The target was homoserine dehydrogenase from Acinetobacter: MAHQHNKKLFFSGATAAALPTVDLFEYNLAGCQILEIEGVFTGTTNFILNDMLQHECAFTESLEKAQAKGIAEPNSSFDVDGWDTAAKITILANTVLGADLKIQDIPRQGISHVTTEHIRDWKKENIIPRLVGFIHIKNQQIQTGVELRLVPANHPFAHLQSSNKCIRVLTKEMGEFVVSGGASAPLATAAAALKDFELMLKTGC

The starting nanobody, numbered sequentially along its chain, was: QVQLVESGGALVQPGGSLRLSCAASGFTFINPYLRWYRQAPGKEREWVAGMLDEGSYTSYEDSVKGRFTISRDDARNTVYLQMNSLKPEDTAVYYCNVYTLTDYWGQGTQVTVSS

Predicted starting complex, target first:
Amino acid sequence: MAHQHNKKLFFSGATAAALPTVDLFEYNLAGCQILEIEGVFTGTTNFILNDMLQHECAFTESLEKAQAKGIAEPNSSFDVDGWDTAAKITILANTVLGADLKIQDIPRQGISHVTTEHIRDWKKENIIPRLVGFIHIKNQQIQTGVELRLVPANHPFAHLQSSNKCIRVLTKEMGEFVVSGGASAPLATAAAALKDFELMLKTGC
Amino acid sequence: QVQLVESGGALVQPGGSLRLSCAASGFTFINPYLRWYRQAPGKEREWVAGMLDEGSYTSYEDSVKGRFTISRDDARNTVYLQMNSLKPEDTAVYYCNVYTLTDYWGQGTQVTVSS
Repeated sequence: MAHQHNKKLFFSGATAAALPTVDLFEYNLAGCQILEIEGVFTGTTNFILNDMLQHECAFTESLEKAQAKGIAEPNSSFDVDGWDTAAKITILANTVLGADLKIQDIPRQGISHVTTEHIRDWKKENIIPRLVGFIHIKNQQIQTGVELRLVPANHPFAHLQSSNKCIRVLTKEMGEFVVSGGASAPLATAAAALKDFELMLKTGC
Repeated sequence: QVQLVESGGALVQPGGSLRLSCAASGFTFINPYLRWYRQAPGKEREWVAGMLDEGSYTSYEDSVKGRFTISRDDARNTVYLQMNSLKPEDTAVYYCNVYTLTDYWGQGTQVTVSS
């Protein structure tokens, strides 16, 4: 697969998963005023939260299942404590919006605090937890964070499988864009980015 | 720091109406989950209504659907619970709750429904 020069160059951009989204923002959204960027970047947290919801089990039990399946590494703190998401938010804020943030500047909450009582309540209330990284722009000020976000069942983040990533962008001129895909399919990710670029050109920003 | 202050609890006859208010201050978090809970004497606190997405999503416990309405006034940073067709079973202390990074609770307001 990686022997063709054009595909190799394309895979180099795609294998740095944050970079294809950065290229999309710089190339596809040029001239648009971005109001919000939000994303679910970590498949490990999707698996754990989905498993807790399905089985009403403890966080540690779902983490152990993720490790046994090879979805999570034995030391999973980078994912479950929200550092991976914070790093990706930092990169996006700096490259897309010209911010000068460091990962330490990102207020951050992981998912390890979620209890079975939380899960039972959220199921009854028909809401879904997700680890979300966000960038919100208000009055020319950038607000960032990583948080456990509760979303309604019809939200784009609600029904993500463990391999799915999802990014939501709100623009002033072109409205909301939602892009989702699996991290293990670089060609599909690149194709999705090209299709979104073509769509944005047709809608005019 | 988030502070929540409920008001509007009163004694009401069956079939009556009340509007509860929850004034929030220190609200600095994005997309909070706003809820009303209630606790009758000797019972566990139970969820009543919730609101997400700045009011575009609302949900209700089955026994209050069609009778209670959660709403918000962004200009006043206040959450409301409109309670209609009140029943003696609705007698409880009503609590405002905000979930964001953790749960924040008000002190509660008493609603009593009796003839």

Every structure and binding outcome here came from computational prediction rather than measurement.

## Design 1

The prediction placed p.Asn31Asp + p.Leu52Trp far below the starting template. In the template, Asn31 in CDR1 rested against the target's Arg149, and Leu52 in CDR2 against its Ile127, Leu150, Val151 and Pro152. The variant had no reliable pose, so we could not tell whether the new charge, the added bulk or both were responsible.

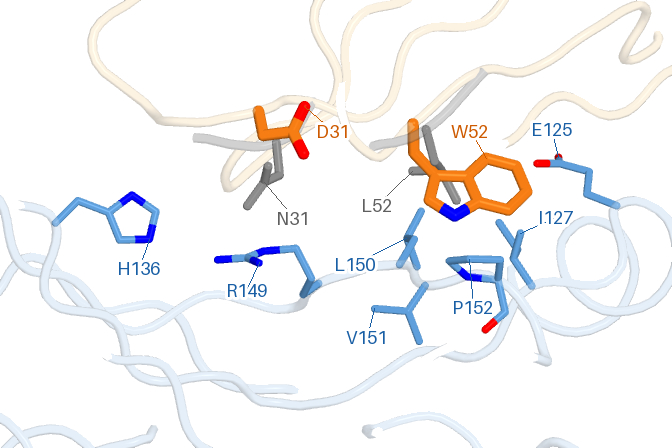
The p.Asn31Asp + p.Leu52Trp sites near target Arg149, Ile127 and Leu150, with old side chains gray, new ones orange and target residues blue. Throughout, dashed lines are the polar contacts of just the one model drawn; the text counts only contacts that most of the models share.

## Design 2

The substitution p.Tyr33Gln was worth a look, because it severely impaired predicted binding. Tyr33, in CDR1, had hydrogen-bonded to the target's Glu125 and lain against its Ile127 and Leu150. Glutamine can also donate hydrogen bonds, but no convincing pose emerged, leaving no new contacts to explain the drop.

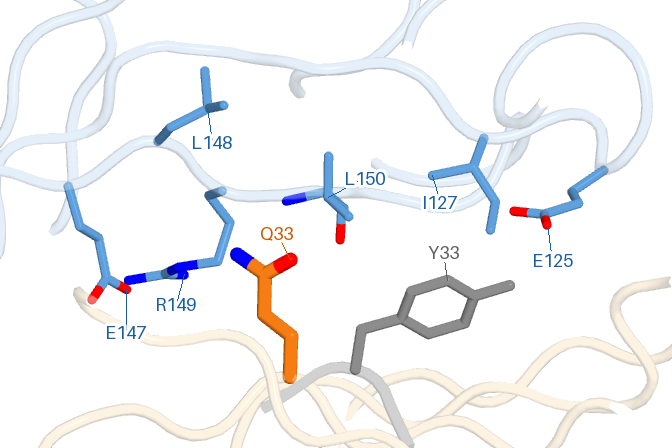
The p.Tyr33Gln site with target Glu125, Ile127 and Leu150.

## Design 3

For p.Tyr33Lys + p.Arg35Gln, predicted affinity was heavily compromised. Both original CDR1 residues had held the target's Glu125, Tyr33 by a hydrogen bond and Arg35 by a salt bridge. Shifting the positive charge to position 33 apparently could not replace that arrangement, although the pose was too uncertain to show why.

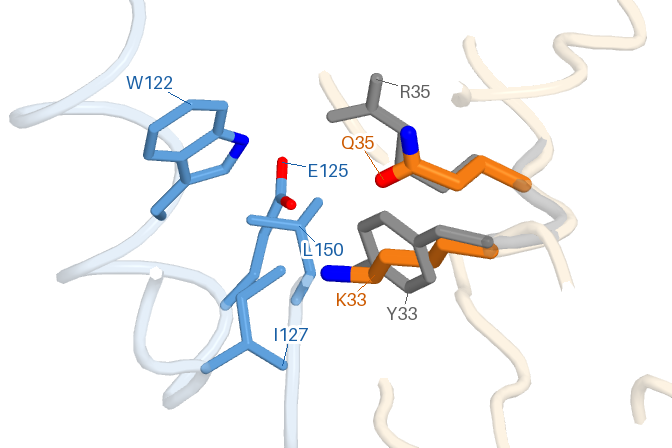
The p.Tyr33Lys + p.Arg35Gln variant laid onto the template's pose, near target Trp122, Glu125 and Ile127.

## Design 4

The p.Asn31Ser variant showed essentially unchanged predicted binding. Serine leaned on the target's Arg149 as asparagine had, suggesting that either small, neutral side chain would do. The template stayed as it was.

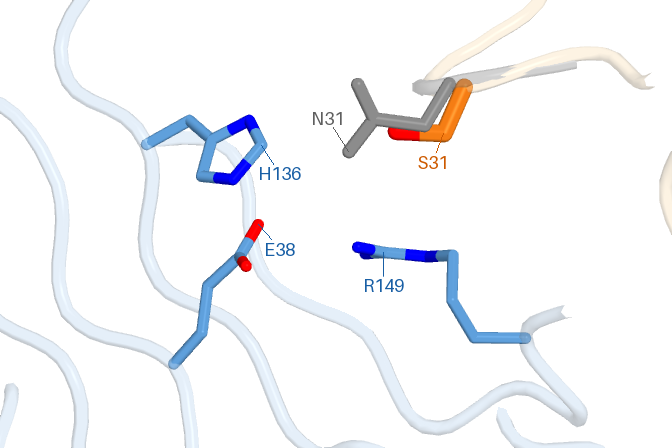
The p.Asn31Ser site with target His136 and Arg149.

## Design 5

Carrying p.Leu101Gly, the binder formed a stronger predicted interaction than the template did. Leu101, in CDR3, had touched the target's Gln109 and hydrogen-bonded to it through the backbone. Glycine kept that bond and added another backbone bond to target His113, perhaps because its flexibility let the loop settle differently.

In the binder's framework, Tyr37 gained a hydrogen bond to target Asp121 and Trp47 one to Glu125, while the binder's Asn31 left target Arg149. This design became the template.

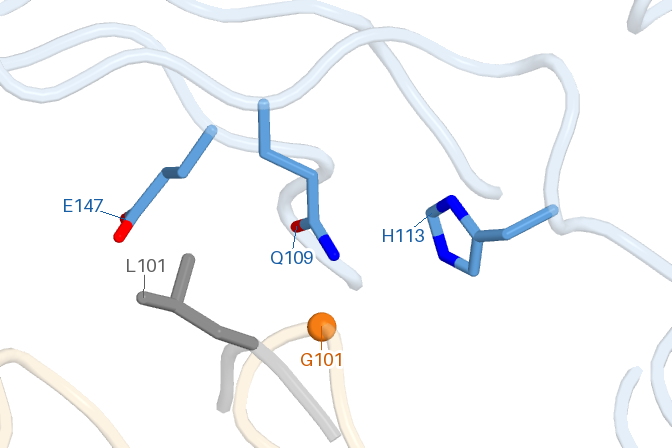
The p.Leu101Gly site with target Gln109 and His113.

## Design 6

Our model estimated that p.Ile30Val made little difference to binding. Ile30, in CDR1, had reached the target's Phe134 and His136, whereas valine, one carbon shorter, made no lasting contact. That patch seemed to contribute little, and the template kept isoleucine.

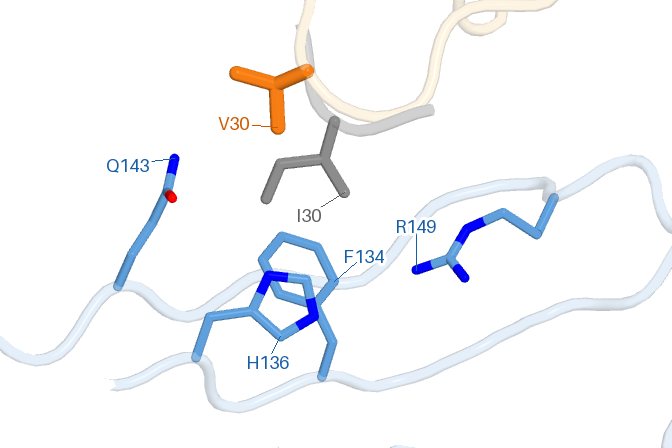
The p.Ile30Val site with target Phe134 and His136.

## Design 7

The prediction put p.Leu52Phe + p.Asp53Ser about level with the template. In CDR2, Phe52 kept leucine's contacts with target Ile127, Leu150 and Val151 and added Pro152, which Asp53 had touched and Ser53 no longer did.

Elsewhere, the binder's Asn31 returned to target Arg149, its Tyr37 switched from target Asp121 to Glu125, and its Trp47 and Tyr57 lost hydrogen bonds to Glu125. Gains and losses may have cancelled, and neither substitution was kept.

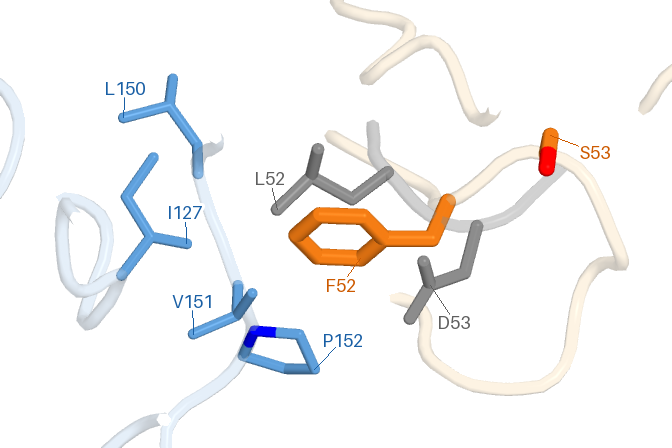
The p.Leu52Phe + p.Asp53Ser sites with target Ile127, Leu150, Val151 and Pro152.

## Design 8

The substitution p.Gly55Tyr deserved a look, because it improved predicted binding. Gly55, in CDR2, had made no stable contact, whereas tyrosine lay against the target's Val151, Pro152 and His155. Aromatic rings pair well with proline and histidine, so the gain plausibly came from covering this surface. Tyr55 joined Gly101 in the template.

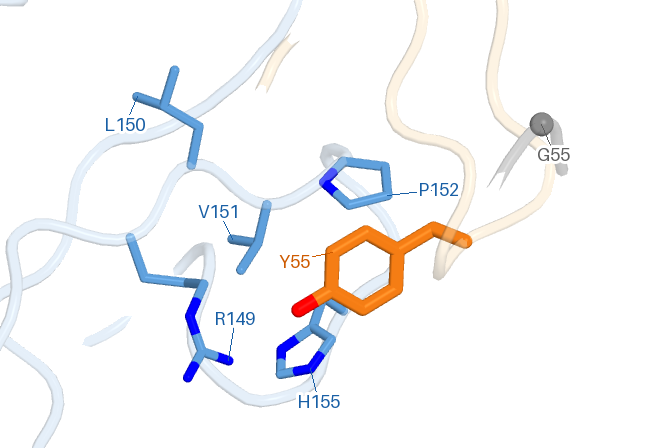
The p.Gly55Tyr site with target Val151, Pro152 and His155, the old binder laid onto the new pose.

## Design 9

With p.Tyr55Trp + p.Tyr99Met, predicted affinity fell sharply. Trp55 retained the target's Pro152 and His155 but missed Val151. In CDR3, Tyr99 had hydrogen-bonded to target His113 and nestled against His118, Trp122, Leu148 and Leu150; methionine, with neither ring nor hydroxyl, lost both histidines.

The binder's Leu52 also left target Ile127, and its Gly101 lost the bond to target Gln109. Either substitution could have driven the decline.

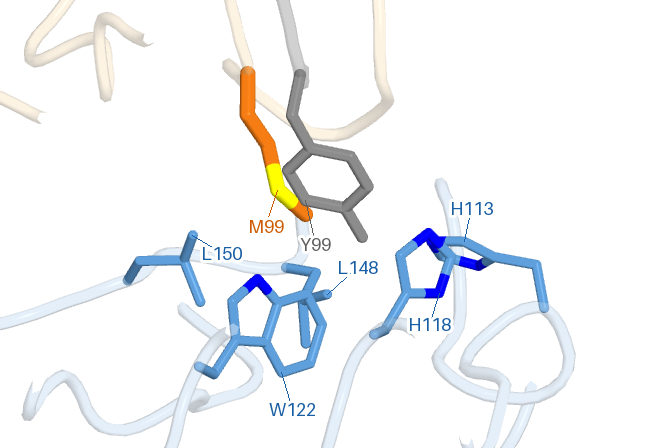
The p.Tyr99Met site with target His113, His118, Trp122, Leu148 and Leu150.

## Design 10

The p.Tyr33Ala + p.Arg35Tyr variant showed much the same predicted binding as the template. Ala33 gave up the target's Glu125 and Ile127 and only grazed Leu150. Tyr35 replaced arginine's salt bridge with a hydrogen bond and packing against Glu125, possibly taking over part of Tyr33's role.

In CDR3, Tyr99 added packing on target His113, and the backbone bond to target Gln109 passed from Gly101 to Thr100. The template was unchanged.

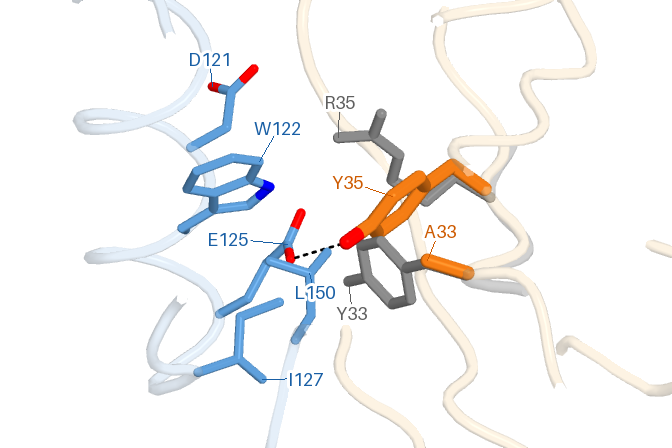
The p.Tyr33Ala + p.Arg35Tyr sites with target Glu125, Ile127 and Leu150.

## Design 11

Carrying p.Tyr55Lys + p.Asp103Ser, the binder was predicted to interact far more weakly than the template. Lys55 abandoned the target's Val151, Pro152 and His155, merely brushing Asn154. In CDR3, Ser103 lost aspartate's hydrogen bond to target His118, and Gly101 its bond to target Gln109.

The binder's Glu54 moved onto target Pro152 and His155, apparently without making up the difference. The cost could not be divided between the two substitutions.

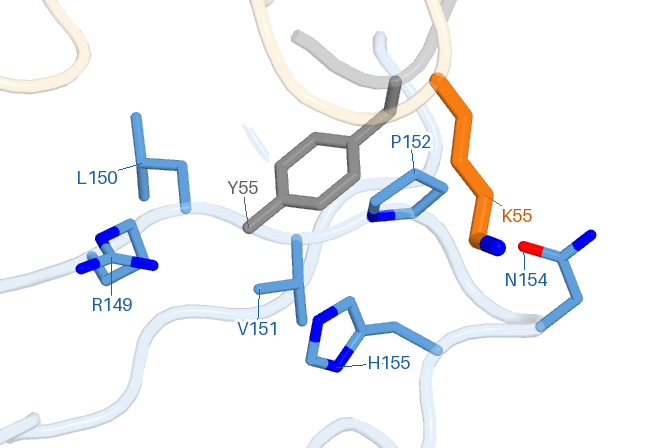
The p.Tyr55Lys site with target Val151, Pro152, Asn154 and His155.

## Design 12

Our model estimated that p.Leu52Asn + p.Tyr99Trp boosted binding. Asn52 shed leucine's contacts with the target's Ile127, Leu150 and Val151. Trp99 kept tyrosine's packing against target His118, Trp122, Leu148 and Leu150, and exchanged the His113 hydrogen bond for one to the Leu148 backbone. The bond to target Gln109 shifted from the binder's Gly101 to Thr100, and its Trp47 lost the bond to target Glu125.

An indole, with a broad face and an NH donor, seemed well suited to this pocket, but neither substitution was tested alone. Both entered the template.

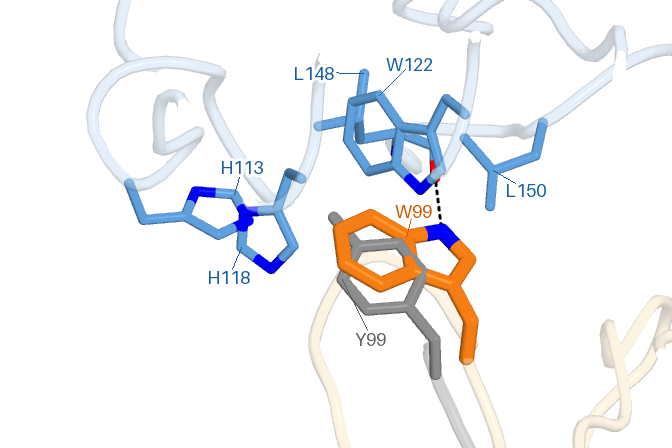
The p.Tyr99Trp site with target His113, His118, Trp122, Leu148 and Leu150.

## Design 13

The prediction placed p.Tyr33Arg + p.Tyr57Arg below the template. Arg33 formed a salt bridge with the target's Glu125 and still touched Ile127 and Leu150. In CDR2, Tyr57 had hydrogen-bonded to the backbone of target Glu125 and Asn126 and covered Ile127 and Pro152; arginine kept only Pro152.

Those losses may have outweighed both the salt bridge and a new bond from the binder's Asn52 to the target's Leu150 backbone, though the substitutions were not separated.

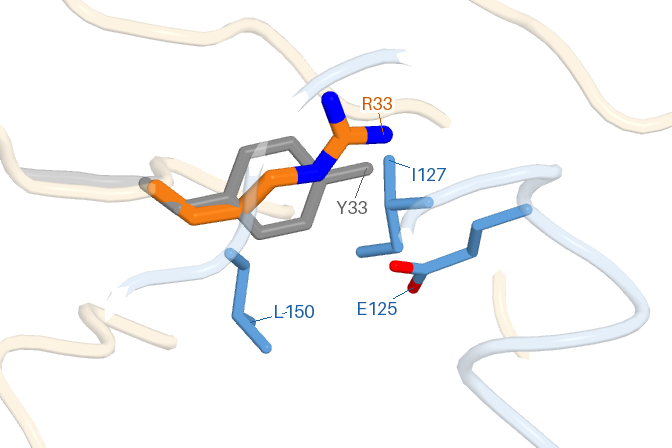
The p.Tyr33Arg site with target Glu125, Ile127 and Leu150.

## Design 14

The substitution p.Trp99Leu merited a look, because it greatly impaired predicted binding. Leucine touched only the target's Leu150, losing tryptophan's contacts with His118, Trp122 and Leu148, including the backbone hydrogen bond. The binder's Gly101 also lost its bond to target His113 and took back the Gln109 bond from Thr100. This single substitution suggested that a greasy side chain was not enough: the pocket preferred a large ring with a hydrogen-bond donor.

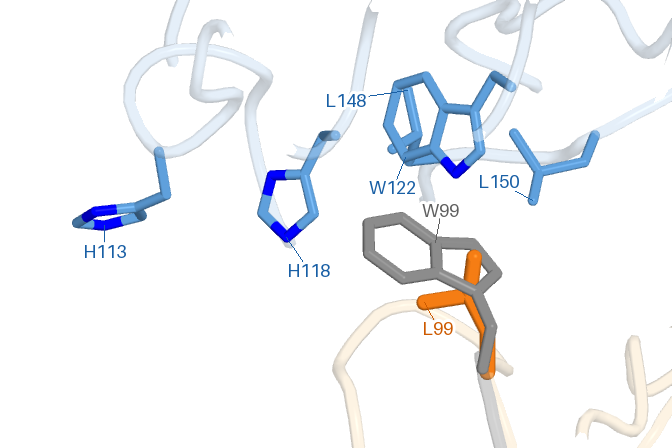
The p.Trp99Leu site with target His118, Trp122, Leu148 and Leu150.

## Design 15

For p.Tyr33Asn, predicted affinity was essentially unaltered. Asparagine kept the target's Leu150 but lost tyrosine's contact with Ile127 and its hydrogen bond to Glu125. The binder's Tyr37 switched from target Asp121 to Glu125, perhaps compensating, and the template stayed. The contacts did not explain why asparagine was tolerated when glutamine, in an earlier template, was not.

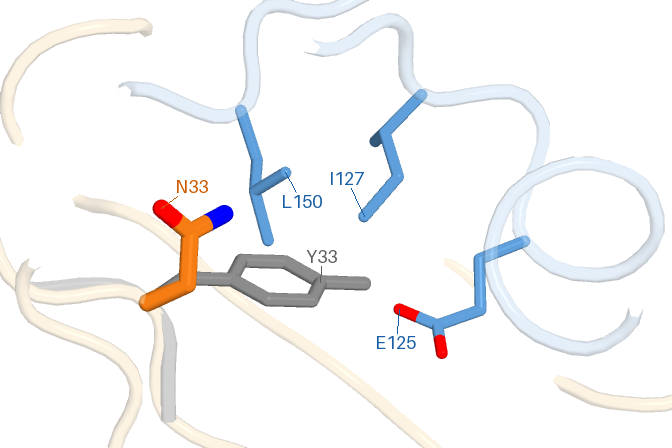
The p.Tyr33Asn site with target Glu125, Ile127 and Leu150.

## What the predictions favored

The best was design 12, carrying p.Leu52Asn + p.Gly55Tyr + p.Tyr99Trp + p.Leu101Gly. It had a confidently modelled interface and far better predicted binding than the start.

Its sequence was: QVQLVESGGALVQPGGSLRLSCAASGFTFINPYLRWYRQAPGKEREWVAGMNDEYSYTSYEDSVKGRFTISRDDARNTVYLQMNSLKPEDTAVYYCNVWTGTDYWGQGTQVTVSS

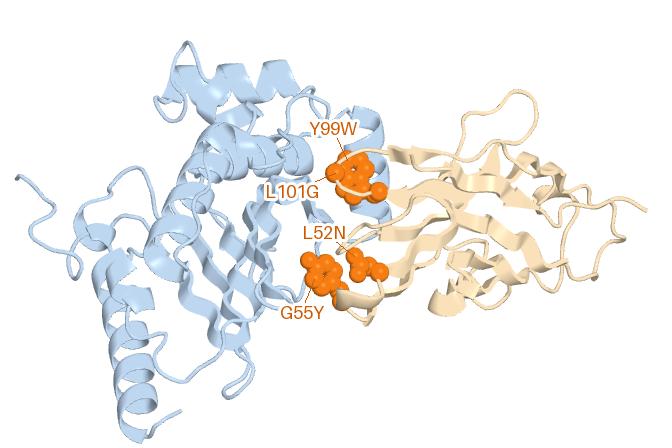
The final complex, with the target pale blue, the binder pale orange and side chains that differ from the start as orange spheres.

The predictions favored a large, hydrogen-bonding aromatic at binder position 99, against target His118, Trp122, Leu148 and Leu150. They also favored tyrosine at 55, over target Val151, Pro152 and His155, and glycine at 101, with the CDR3 backbone bonding to target Gln109 and His113.

Target Glu125 appeared to want hydrogen-bond donors, supplied by the binder's Tyr33, Arg35 and Tyr57, though positions 33 and 35 allowed other arrangements. Binder positions 30, 31 and 52 tolerated some change.

The clearest things to avoid were leucine at 99 and glutamine at 33. Replacing the binder's Tyr55, Tyr57 or Asp103 also looked risky, though that evidence came only from paired substitutions.